Client: The target is the CRISPR type III-B/RAMP module-associated protein Cmr5, from a Chloroflexota bacterium: MNNLDKRAAQTAQKIVAQTLESKSSEVDNLATKALGVLQAQGVYAATLFLYSRTGKADKAIAPVIRGELLNLVPPLAPGATAPADEAQAALSFVTEHIAGDLDTLLLVKQVWEQTLIYVRYGAKARG

The starting antibody Fv, numbered sequentially along each chain, is: VH: EVQLQQSGPELVKPGASVKISCKASGYTFTSYYMNWVKQSHGKNLEWIGLINPADGLTRYNQKFKGKATLTVDKSSRTAYMELLSLTSEDSAVYYCARALSINRGFDVWGAGTTVTVSS VL: DIQMTQTTSSLSASLGDRVTISCRASQDVLDSLHWYQQKPDGTVNLLIFYADRLQSGVPSRFSGSGSGTDYSLTISNLEQEDIATYFCQQTATRHFTFGGGTKLEIK

The predicted pose of the binder on its target:
């Protein structure tokens, strides 16, 4: 397992372990939706999506997912520090540290995609 | 300057309850999770739970469910922890501590509130 | 629950020394491991988060290392202000846990 794939797998394991009080189907569902937004519309849109959840189940899960995804970024973007858990701060972080450099953007999108895929499988496996 | 100002020491009798406050200043109160930690015998740290001030979402250590209740008042930027049915085992120093995200380290701590339960 | 063990409860060192404090988890904590300094007056500071990331404003003589179940905090060039008790904490699971602490004294 390469370094980026290992980090995605470890991050997904943390997300699954931190959402044990939520139904596995709810975790799988939110991860699936976030992955779809990420793939169709990119990192900024996926970030916005994870801050826009209003349902009770999603409000319990989304903070774990977005927190861990944002934590993957600083090692890929030198000088970056993780933002406060607030939509404006997180979106500004994306534009300032990710969107302006194509190599960083592609790496972040890749590791976030792989992480969300692993979250879906991990949620299903835990039952 | 970022600060968490906790209420003063409490001397209470067994069976009573106590409500500890933690007033935040110098930052946007709703942007950080508030955690509560118990320190027994000046050494052992136990995580009690957390609350998101933005929406009131809570997560508790199962050991403290029924013992502790976490709330916030956004208008006064104050977090509260209420401890119920106190026993001598609840005598400890209680800290509030903020975190940038739900599973991040706690970057600012209050000074602690000493609770002493004695008959 | 994940047990966090700091086997050395007390440690004595001289000014200028390099000191290493160990923390062991009962299972893999996936680098979700944080280090805190509690000063004698009770003040608690975050030093290191996510195993090896230095908190803003913390001197570079503090560093973290390790992975899996074994983690370390290193203080290079020990200074008088480093007298404190040091705690590790994991946040890999929904139930956060702390180590028992290591008290550092200057001899």
């Amino acid at each position: 397992m390469n370094n980026l794939d290992k980090r995605a797998a470890q991050t997904a394991q943390k997300i699954v372990a931190q959402t044990l009080e939520s139904k596995s189907s709810e975790v799988d569902n939110l991860a699936t939706k976030a992955l779809g937004v990420l793939q169709a519309q990119g990192v900024y849109a996926a970030t916005l999506f994870l801050y826009s959840r209003t349902g009770k189940a999603d409000k319990a899960i989304a903070p774990v997912i977005r927190g861990e995804l944002l934590n993957l970024v600083p090692p890929l973007a030198p000088g970056a520090t993780a933002p406060a858990d607030e939509a404006q701060a997180a979106l500004s972080f994306v534009t300032e540290h990710i969107a302006g450099d194509l190599d960083t953007l592609l790496l972040v999108k890749q590791v976030w995609e792989q992480t969300l895929i692993y979250v879906r499988y991990g949620a299903k496996a835990r039952g | 300057e970022v600060q968490l100002q906790q209420s003063g020491p409490e001397l209470v009798k067994p069976g009573a309850s106590v409500k500890i406050s933690c007033k935040a200043s110098g930052y946007t109160f709703t942007s950080y999770y508030m955690n509560w930690v118990k320190q027994s015998h000046g050494k052992n740290l136990e995580w009690i739970g957390l609350i998101n001030p933005a929406d009131g979402l809570t997560r508790y250590n199962q050991k403290f469910k029924g013992k502790a209740t976490l709330t916030v008042d956004k208008s006064s930027r104050t977090a509260y922890m209420e401890l119920l049915s106190l026993t001598s085992e609840d005598s400890a120093v209680y800290y509030c501590a903020r975190a940038l995200s739900i599973n991040r380290g706690f970057d600012v701590w209050g000074a602690g509130t000493t609770v002493t339960v004695s008959s | 629950d994940i047990q966090m063990t700091q086997t050395t409860s007390s440690l004595s060192a001289s000014l200028g020394d390099r000191v290493t404090i160990s923390c062991r988890a009962s299972q893999d904590v996936l680098d979700s491991l944080h280090w805190y300094q509690q000063k004698p007056d009770g003040t608690v500071n975050l030093l290191i988060f996510y195993a090896d990331r230095l908190q803003s404003g913390v001197p570079s003589r503090f560093s973290g290392s390790g992975s899996g179940t074994d983690y370390s905090l290193t203080i290079s060039n020990l200074e008088q202000e480093d007298i404190a008790t040091y705690f590790c904490q994991q946040t890999a699971t929904r139930h956060f846990t702390f180590g028992g602490g290591t008290k550092l004294e200057i001899k």

Consultant: All structures and binding effects here are model predictions, so experiments may show something different.

Client: Would heavy-chain Ser31Asn/Tyr33Ser tighten or loosen the grip on the target?

Consultant: Loosen it greatly, the predictions say. In CDR-H1, Tyr33 packs against and hydrogen-bonds to target Asp85, while Ser31 only grazes that loop. Serine probably cannot match tyrosine's reach, but the variant has no reliable pose to confirm this.

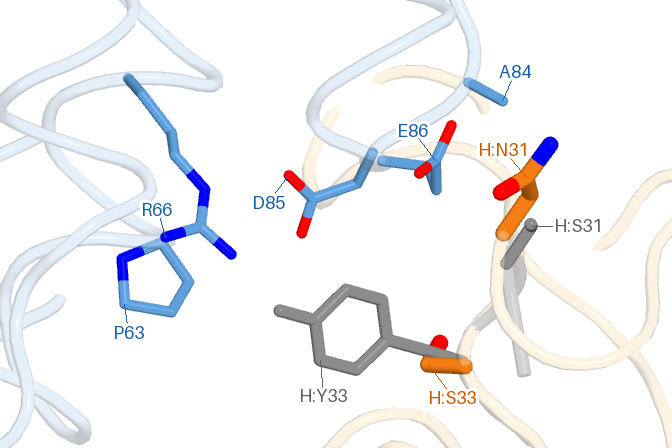
Heavy-chain Ser31Asn/Tyr33Ser near target Ala84, Asp85 and Glu86, with old side chains gray, new ones orange and the target blue. Throughout, dashed lines are the polar contacts of just the one model drawn; the text goes by what most predictions agree on, which may be fewer bonds.

Client: What does heavy-chain Leu100Tyr with light-chain Arg53His do to the strength of the complex?

Consultant: Weakens it, as modelled. Leu100 in CDR-H3 lies against target residues 82 to 84, and Arg53 in CDR-L2 hydrogen-bonds to target Asn71 and touches Pro75. Tyrosine may crowd the loop, or histidine fall short; the new pose is too uncertain to tell.

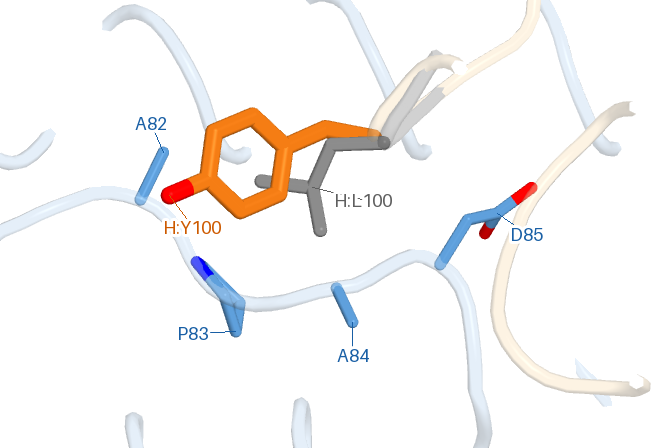
Heavy-chain Leu100Tyr beside target Ala82, Pro83, Ala84 and Asp85.

Client: For binding, is heavy-chain Leu100Ala with light-chain Arg94Pro an upgrade or a downgrade?

Consultant: A large predicted upgrade, and our new incumbent. Ala100 gives up leucine's packing but keeps the backbone hydrogen bond to target Asp85, and heavy-chain Ser31 now meets target Glu86. In CDR-L3, Pro94 loses the salt bridge to target Glu21 but rests on Gln18, Leu20 and Glu21. A closer fit or a stiffer loop could explain the gain.

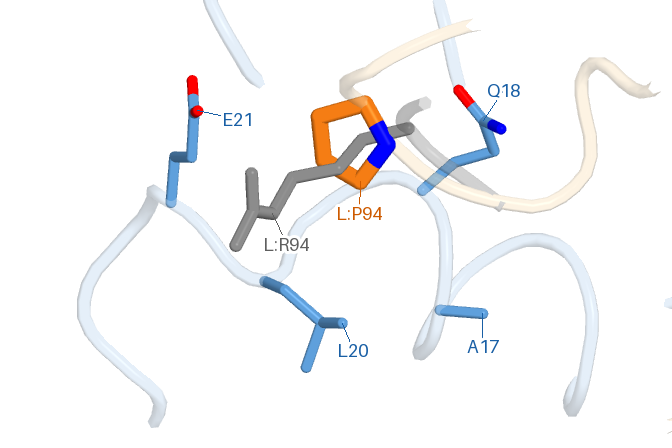
Light-chain Arg94Pro beside target Gln18, Leu20 and Glu21.

Client: I'm planning heavy-chain Arg104Lys with light-chain Thr91Ser. What happens to binding?

Consultant: Predicted binding decreases. Either residue at 104 just brushes target Ala82, and either at 91 bonds through its backbone to target Gln18. The contacts don't explain the drop.

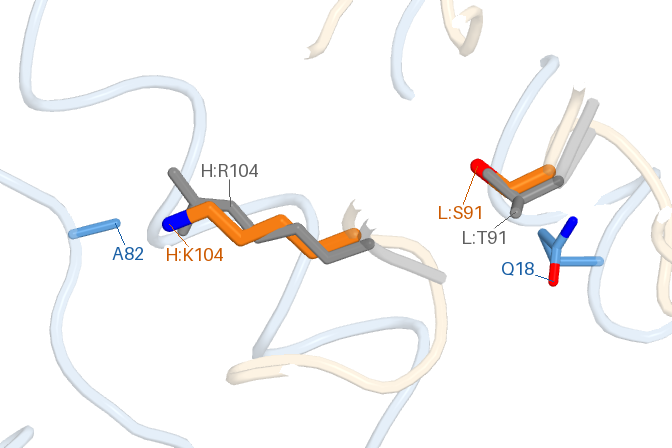
Heavy-chain Arg104Lys and light-chain Thr91Ser with target Ala82 and Gln18.

Client: Would heavy-chain Ala100Leu with light-chain Pro94Ile tighten or loosen the grip?

Consultant: Loosen it, by prediction. Leucine regains packing on target Pro83 and Ala84, while isoleucine keeps Gln18 and Glu21 but misses Leu20. New polar contacts elsewhere don't compensate, which suggests that loop shape matters more than added bulk.

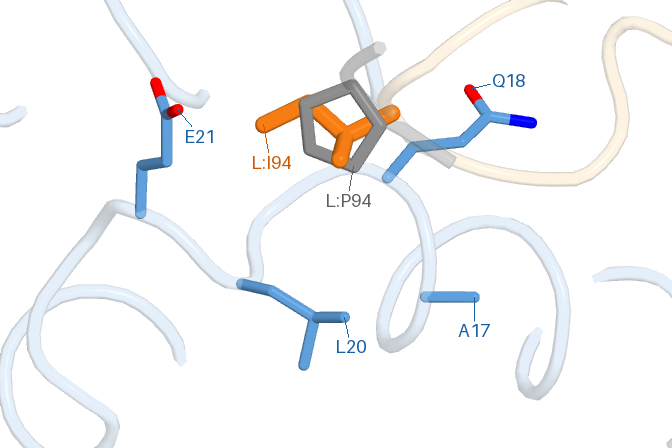
Light-chain Pro94Ile beside target Gln18, Leu20 and Glu21.

Client: What does light-chain Leu30Phe/His95Thr do to the strength of the complex?

Consultant: Strengthens it in the model, so both changes stay. In CDR-L1, Leu30 touches target Gln13 and Lys14; Phe30 also covers Gln10 and adds a backbone hydrogen bond to Lys14. Its flat ring plausibly suits the carbon stretches of those side chains. Thr95 drops histidine's hydrogen bond to target Glu21, but heavy-chain Lys65 forms a salt bridge there, and heavy-chain Arg59 reaches the target backbone.

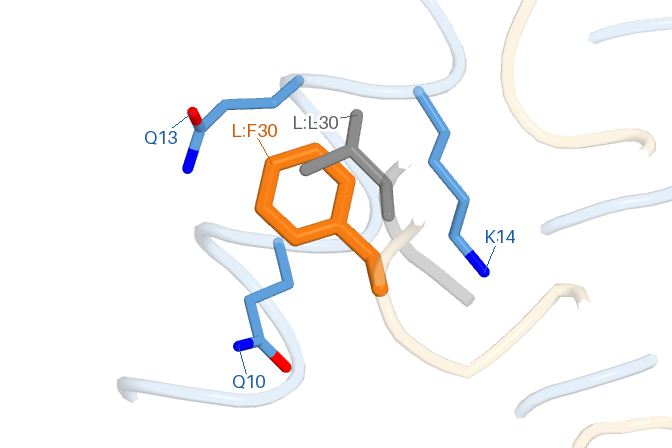
Light-chain Leu30Phe against target Gln10, Gln13 and Lys14.

Client: Is heavy-chain Tyr33Ser/Ser101Phe an upgrade or a downgrade?

Consultant: A steep downgrade in predicted binding. Phe101 packs on target Gly67, Leu70, Pro83 and Asp85, where serine hardly makes contact. However, Ser33 lets go of Asp85, and heavy-chain Ile102 leaves target Pro63 and Val64. Filling that space apparently doesn't make up for those losses.

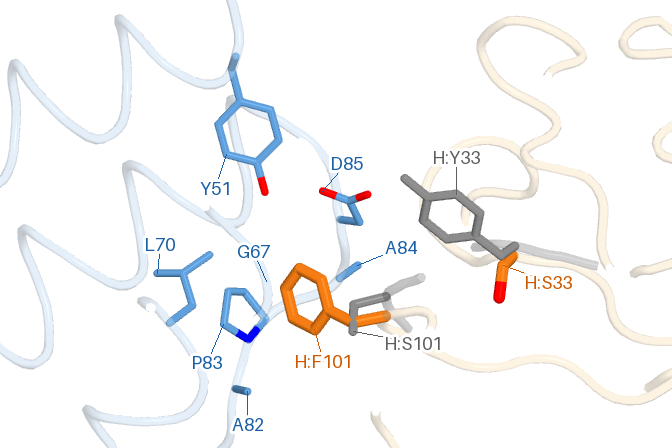
Heavy-chain Tyr33Ser/Ser101Phe among target Gly67, Leu70, Pro83 and Asp85.

Client: Suppose I introduce heavy-chain Ala100Arg with light-chain Thr91Glu. What happens?

Consultant: Computed binding falls sharply, and no dependable pose emerges. Both existing residues bind through their backbones, Ala100 to target Asp85 and Thr91 to target Gln18. Long, charged side chains may be hard to fit at such close range.

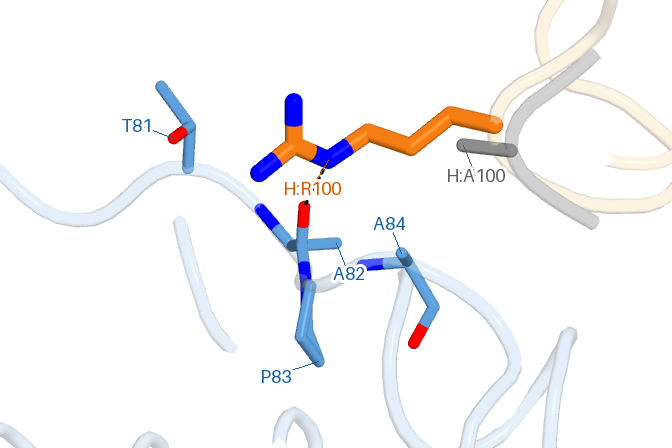
Heavy-chain Ala100Arg beside target Ala82, Pro83 and Ala84.

Client: Would heavy-chain Arg104Thr with light-chain Asp52Asn tighten or loosen the grip?

Consultant: The prediction is tighter, making this the incumbent. Arg104 has by now been hydrogen-bonding to the backbone of target Ala82 and Pro83, whereas threonine has no lasting contact. Neither residue at 52 holds the target. Each change removes a charge, but the contacts leave the gain unexplained.

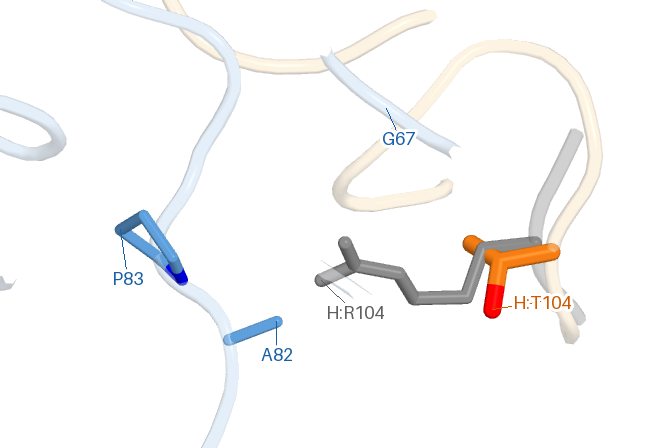
Heavy-chain Arg104Thr near target Gly67, Ala82 and Pro83.

Client: What does heavy-chain Asn103Lys with light-chain Tyr50Phe do to the complex?

Consultant: Weakens it severely, in the model. Asn103 packs against and hydrogen-bonds to target Gln18, and Tyr50 leans on target Asn71. Lysine replaces a compact amide with a long cation, and phenylalanine lacks the hydroxyl. With the pose unresolved, either could be responsible.

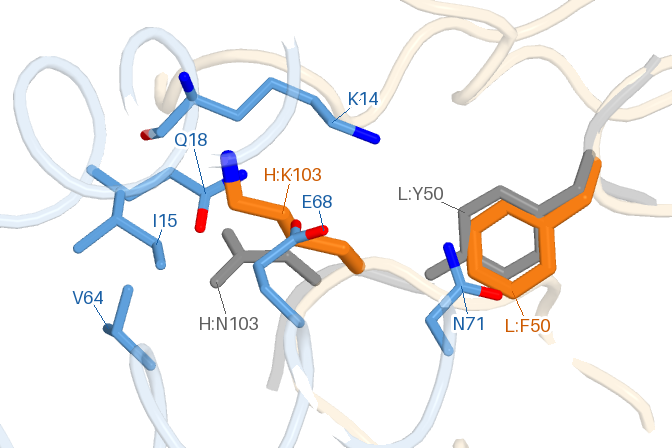
Heavy-chain Asn103Lys and light-chain Tyr50Phe, laid onto the earlier pose, near target Gln18, Glu68 and Asn71.

Client: Is light-chain Phe30Ser/Thr91Leu an upgrade or a downgrade?

Consultant: A major downgrade, as predicted. Ser30 still holds target Lys14 but uncovers Gln10 and Gln13. Leu91 keeps the backbone bond to target Gln18, yet neighbouring Ala92 loses its hold on Lys14 and Gln18. Both changes may undermine contact with this helix.

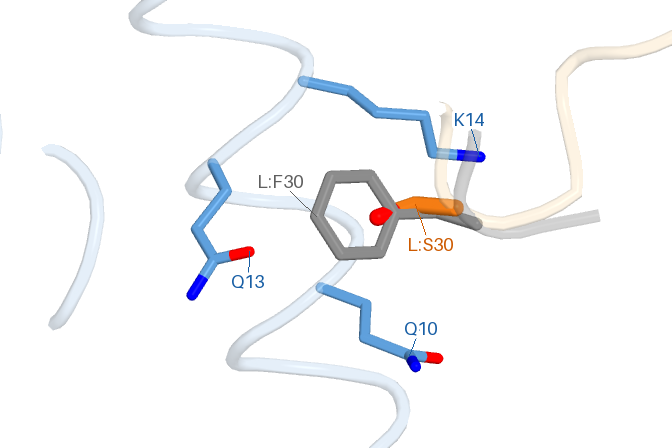
Light-chain Phe30Ser against target Gln10, Gln13 and Lys14.

Client: I'm considering heavy-chain Ala54Glu/Gly105Asp. What happens to binding?

Consultant: It is expected to stay about the same, so the incumbent stands. Neither position touches the target steadily before or after, and the new acids find no partner there.

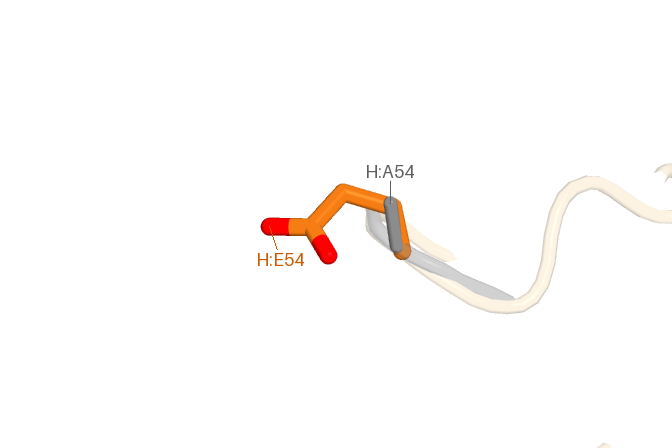
Heavy-chain Ala54Glu, with no target residue close enough to draw.

Client: Would heavy-chain Ala100Leu with light-chain Phe30Leu tighten or loosen the grip?

Consultant: Loosen it, according to the model. Both restore starting residues. Leu100 adds packing on target residues 82 to 84, and Leu30 still touches target Gln10, Gln13 and Lys14 but loses the backbone bond to Lys14. Touching the same residues apparently doesn't guarantee the same fit.

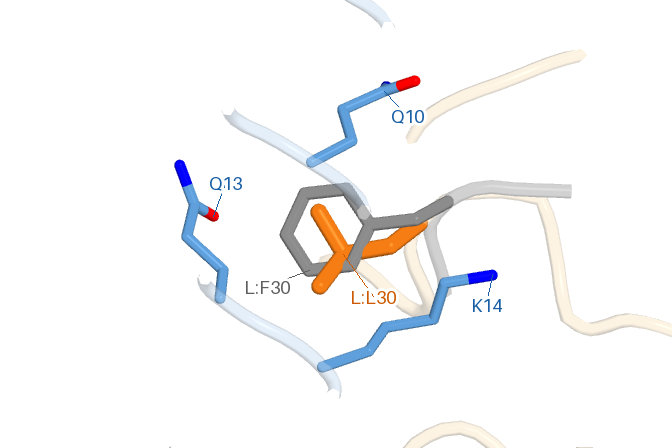
Light-chain Phe30Leu against target Gln10, Gln13 and Lys14.

Client: What does heavy-chain Tyr33Phe/Ser101Tyr do to the strength of the complex?

Consultant: Lowers its predicted strength. Tyr101 packs broadly, including on target Gly67 and Leu70, and hydrogen-bonds to the Pro83 backbone. But Phe33, without a hydroxyl, only skims target Asp85, and heavy-chain Ser31 loses its backbone bond there. That points to Asp85 as an anchor, though a ring at 101 could carry its own cost.

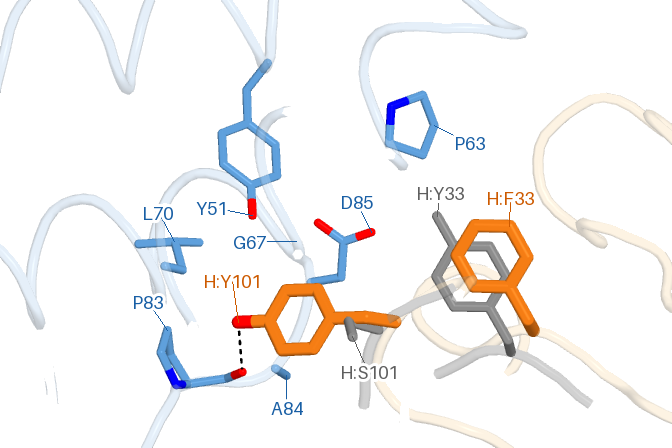
Heavy-chain Tyr33Phe/Ser101Tyr among target Gly67, Leu70, Pro83 and Asp85.

Client: Is heavy-chain Ser31Arg with light-chain Ala92Ile an upgrade or a downgrade?

Consultant: A predicted downgrade. Arg31 gains a salt bridge to target Glu86 but loses the backbone bond to Asp85. Ile92 adds packing on target Ala17 but loses the backbone bond to Gln18, and heavy-chain Asn103 stops hydrogen-bonding to Gln18 too. Larger side chains may hold these backbones too far from the target.

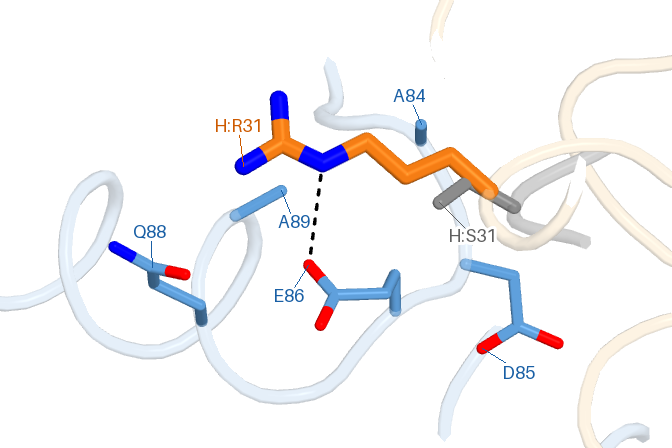
Heavy-chain Ser31Arg beside target Ala84, Asp85 and Glu86.

Client: If I introduce light-chain Phe30Trp/Arg53Tyr, what happens to binding?

Consultant: It drops a long way in the prediction. Trp30 keeps phenylalanine's contacts, reaches target Ala17 and hydrogen-bonds to Gln13. Tyr53, though, gives up arginine's bonds to the side chain and backbone of target Asn71 and scarcely reaches Pro75. That loss seems the likelier cause, although tryptophan isn't tested alone.

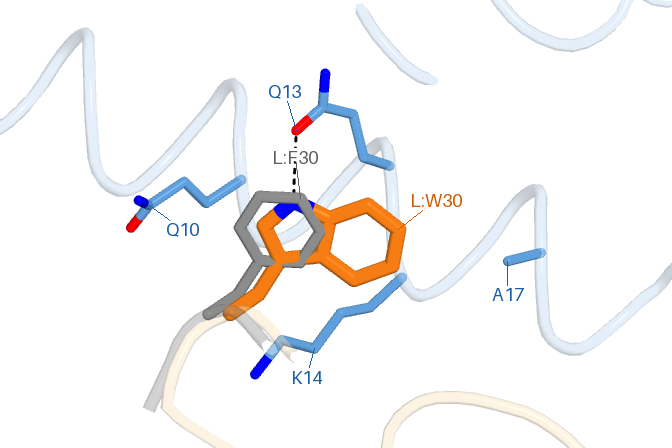
Light-chain Phe30Trp against target Gln10, Gln13, Lys14 and Ala17.

Client: Would heavy-chain Ala100Leu with light-chain Ser32Asp tighten or loosen the grip?

Consultant: Loosen it substantially, as modelled. Asp32 turns a hydrogen bond with target Lys14 into a salt bridge, but sits near target Glu68, which probably repels it. Leu100 packs on target Pro83 and Ala84, while heavy-chain Ser31 and Tyr32 lose their contacts with that same loop.

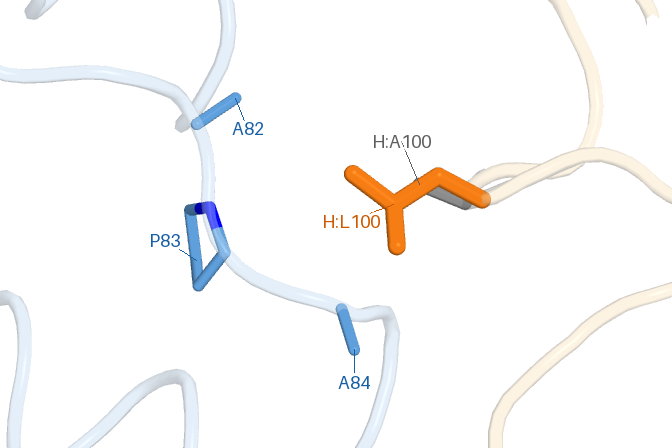
Heavy-chain Ala100Leu beside target Ala82, Pro83 and Ala84.

Client: Which design comes out best overall?

Consultant: The incumbent from the ninth step, with heavy-chain Leu100Ala/Arg104Thr and light-chain Leu30Phe/Asp52Asn/Arg94Pro/His95Thr. It is predicted to bind far better than the start, with a confidently modelled interface: VH: EVQLQQSGPELVKPGASVKISCKASGYTFTSYYMNWVKQSHGKNLEWIGLINPADGLTRYNQKFKGKATLTVDKSSRTAYMELLSLTSEDSAVYYCARAASINTGFDVWGAGTTVTVSS VL: DIQMTQTTSSLSASLGDRVTISCRASQDVFDSLHWYQQKPDGTVNLLIFYANRLQSGVPSRFSGSGSGTDYSLTISNLEQEDIATYFCQQTATPTFTFGGGTKLEIK

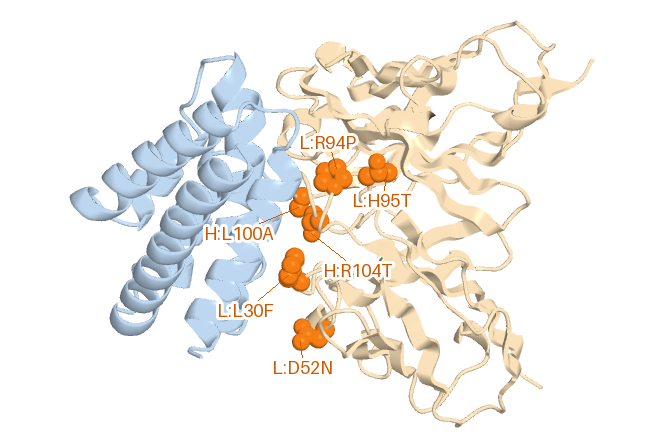
The whole final complex, with the target pale blue, the binder pale orange and side chains that differ from the start as orange spheres.

Client: So what does this target want from a binder?

Consultant: The changes all come in pairs, so single-position preferences are inferences. At the target's Asp85 loop, the predictions favor heavy-chain Tyr33 for its ring and hydroxyl, with small residues at heavy-chain 31 and 100 making backbone bonds.

Along the target helix from Gln10 to Gln18, they favor a phenylalanine ring at light-chain 30, neutral Ser32, compact Thr91 and Ala92, and rigid Pro94. Heavy-chain Asn103 and Arg59 add hydrogen bonds to target Gln18, and heavy-chain Lys65 pairs with target Glu21. On the helix from target Pro63 to Asn71, they favor hydrophobic heavy-chain Ile102, aromatic light-chain Tyr50 and the long hydrogen-bond donor light-chain Arg53.

They argue against bulk at heavy-chain 100, an acid near target Glu68, and giving up the hydrogen bonds to target Asp85, Gln18 or Asn71 in exchange for extra packing or a new salt bridge.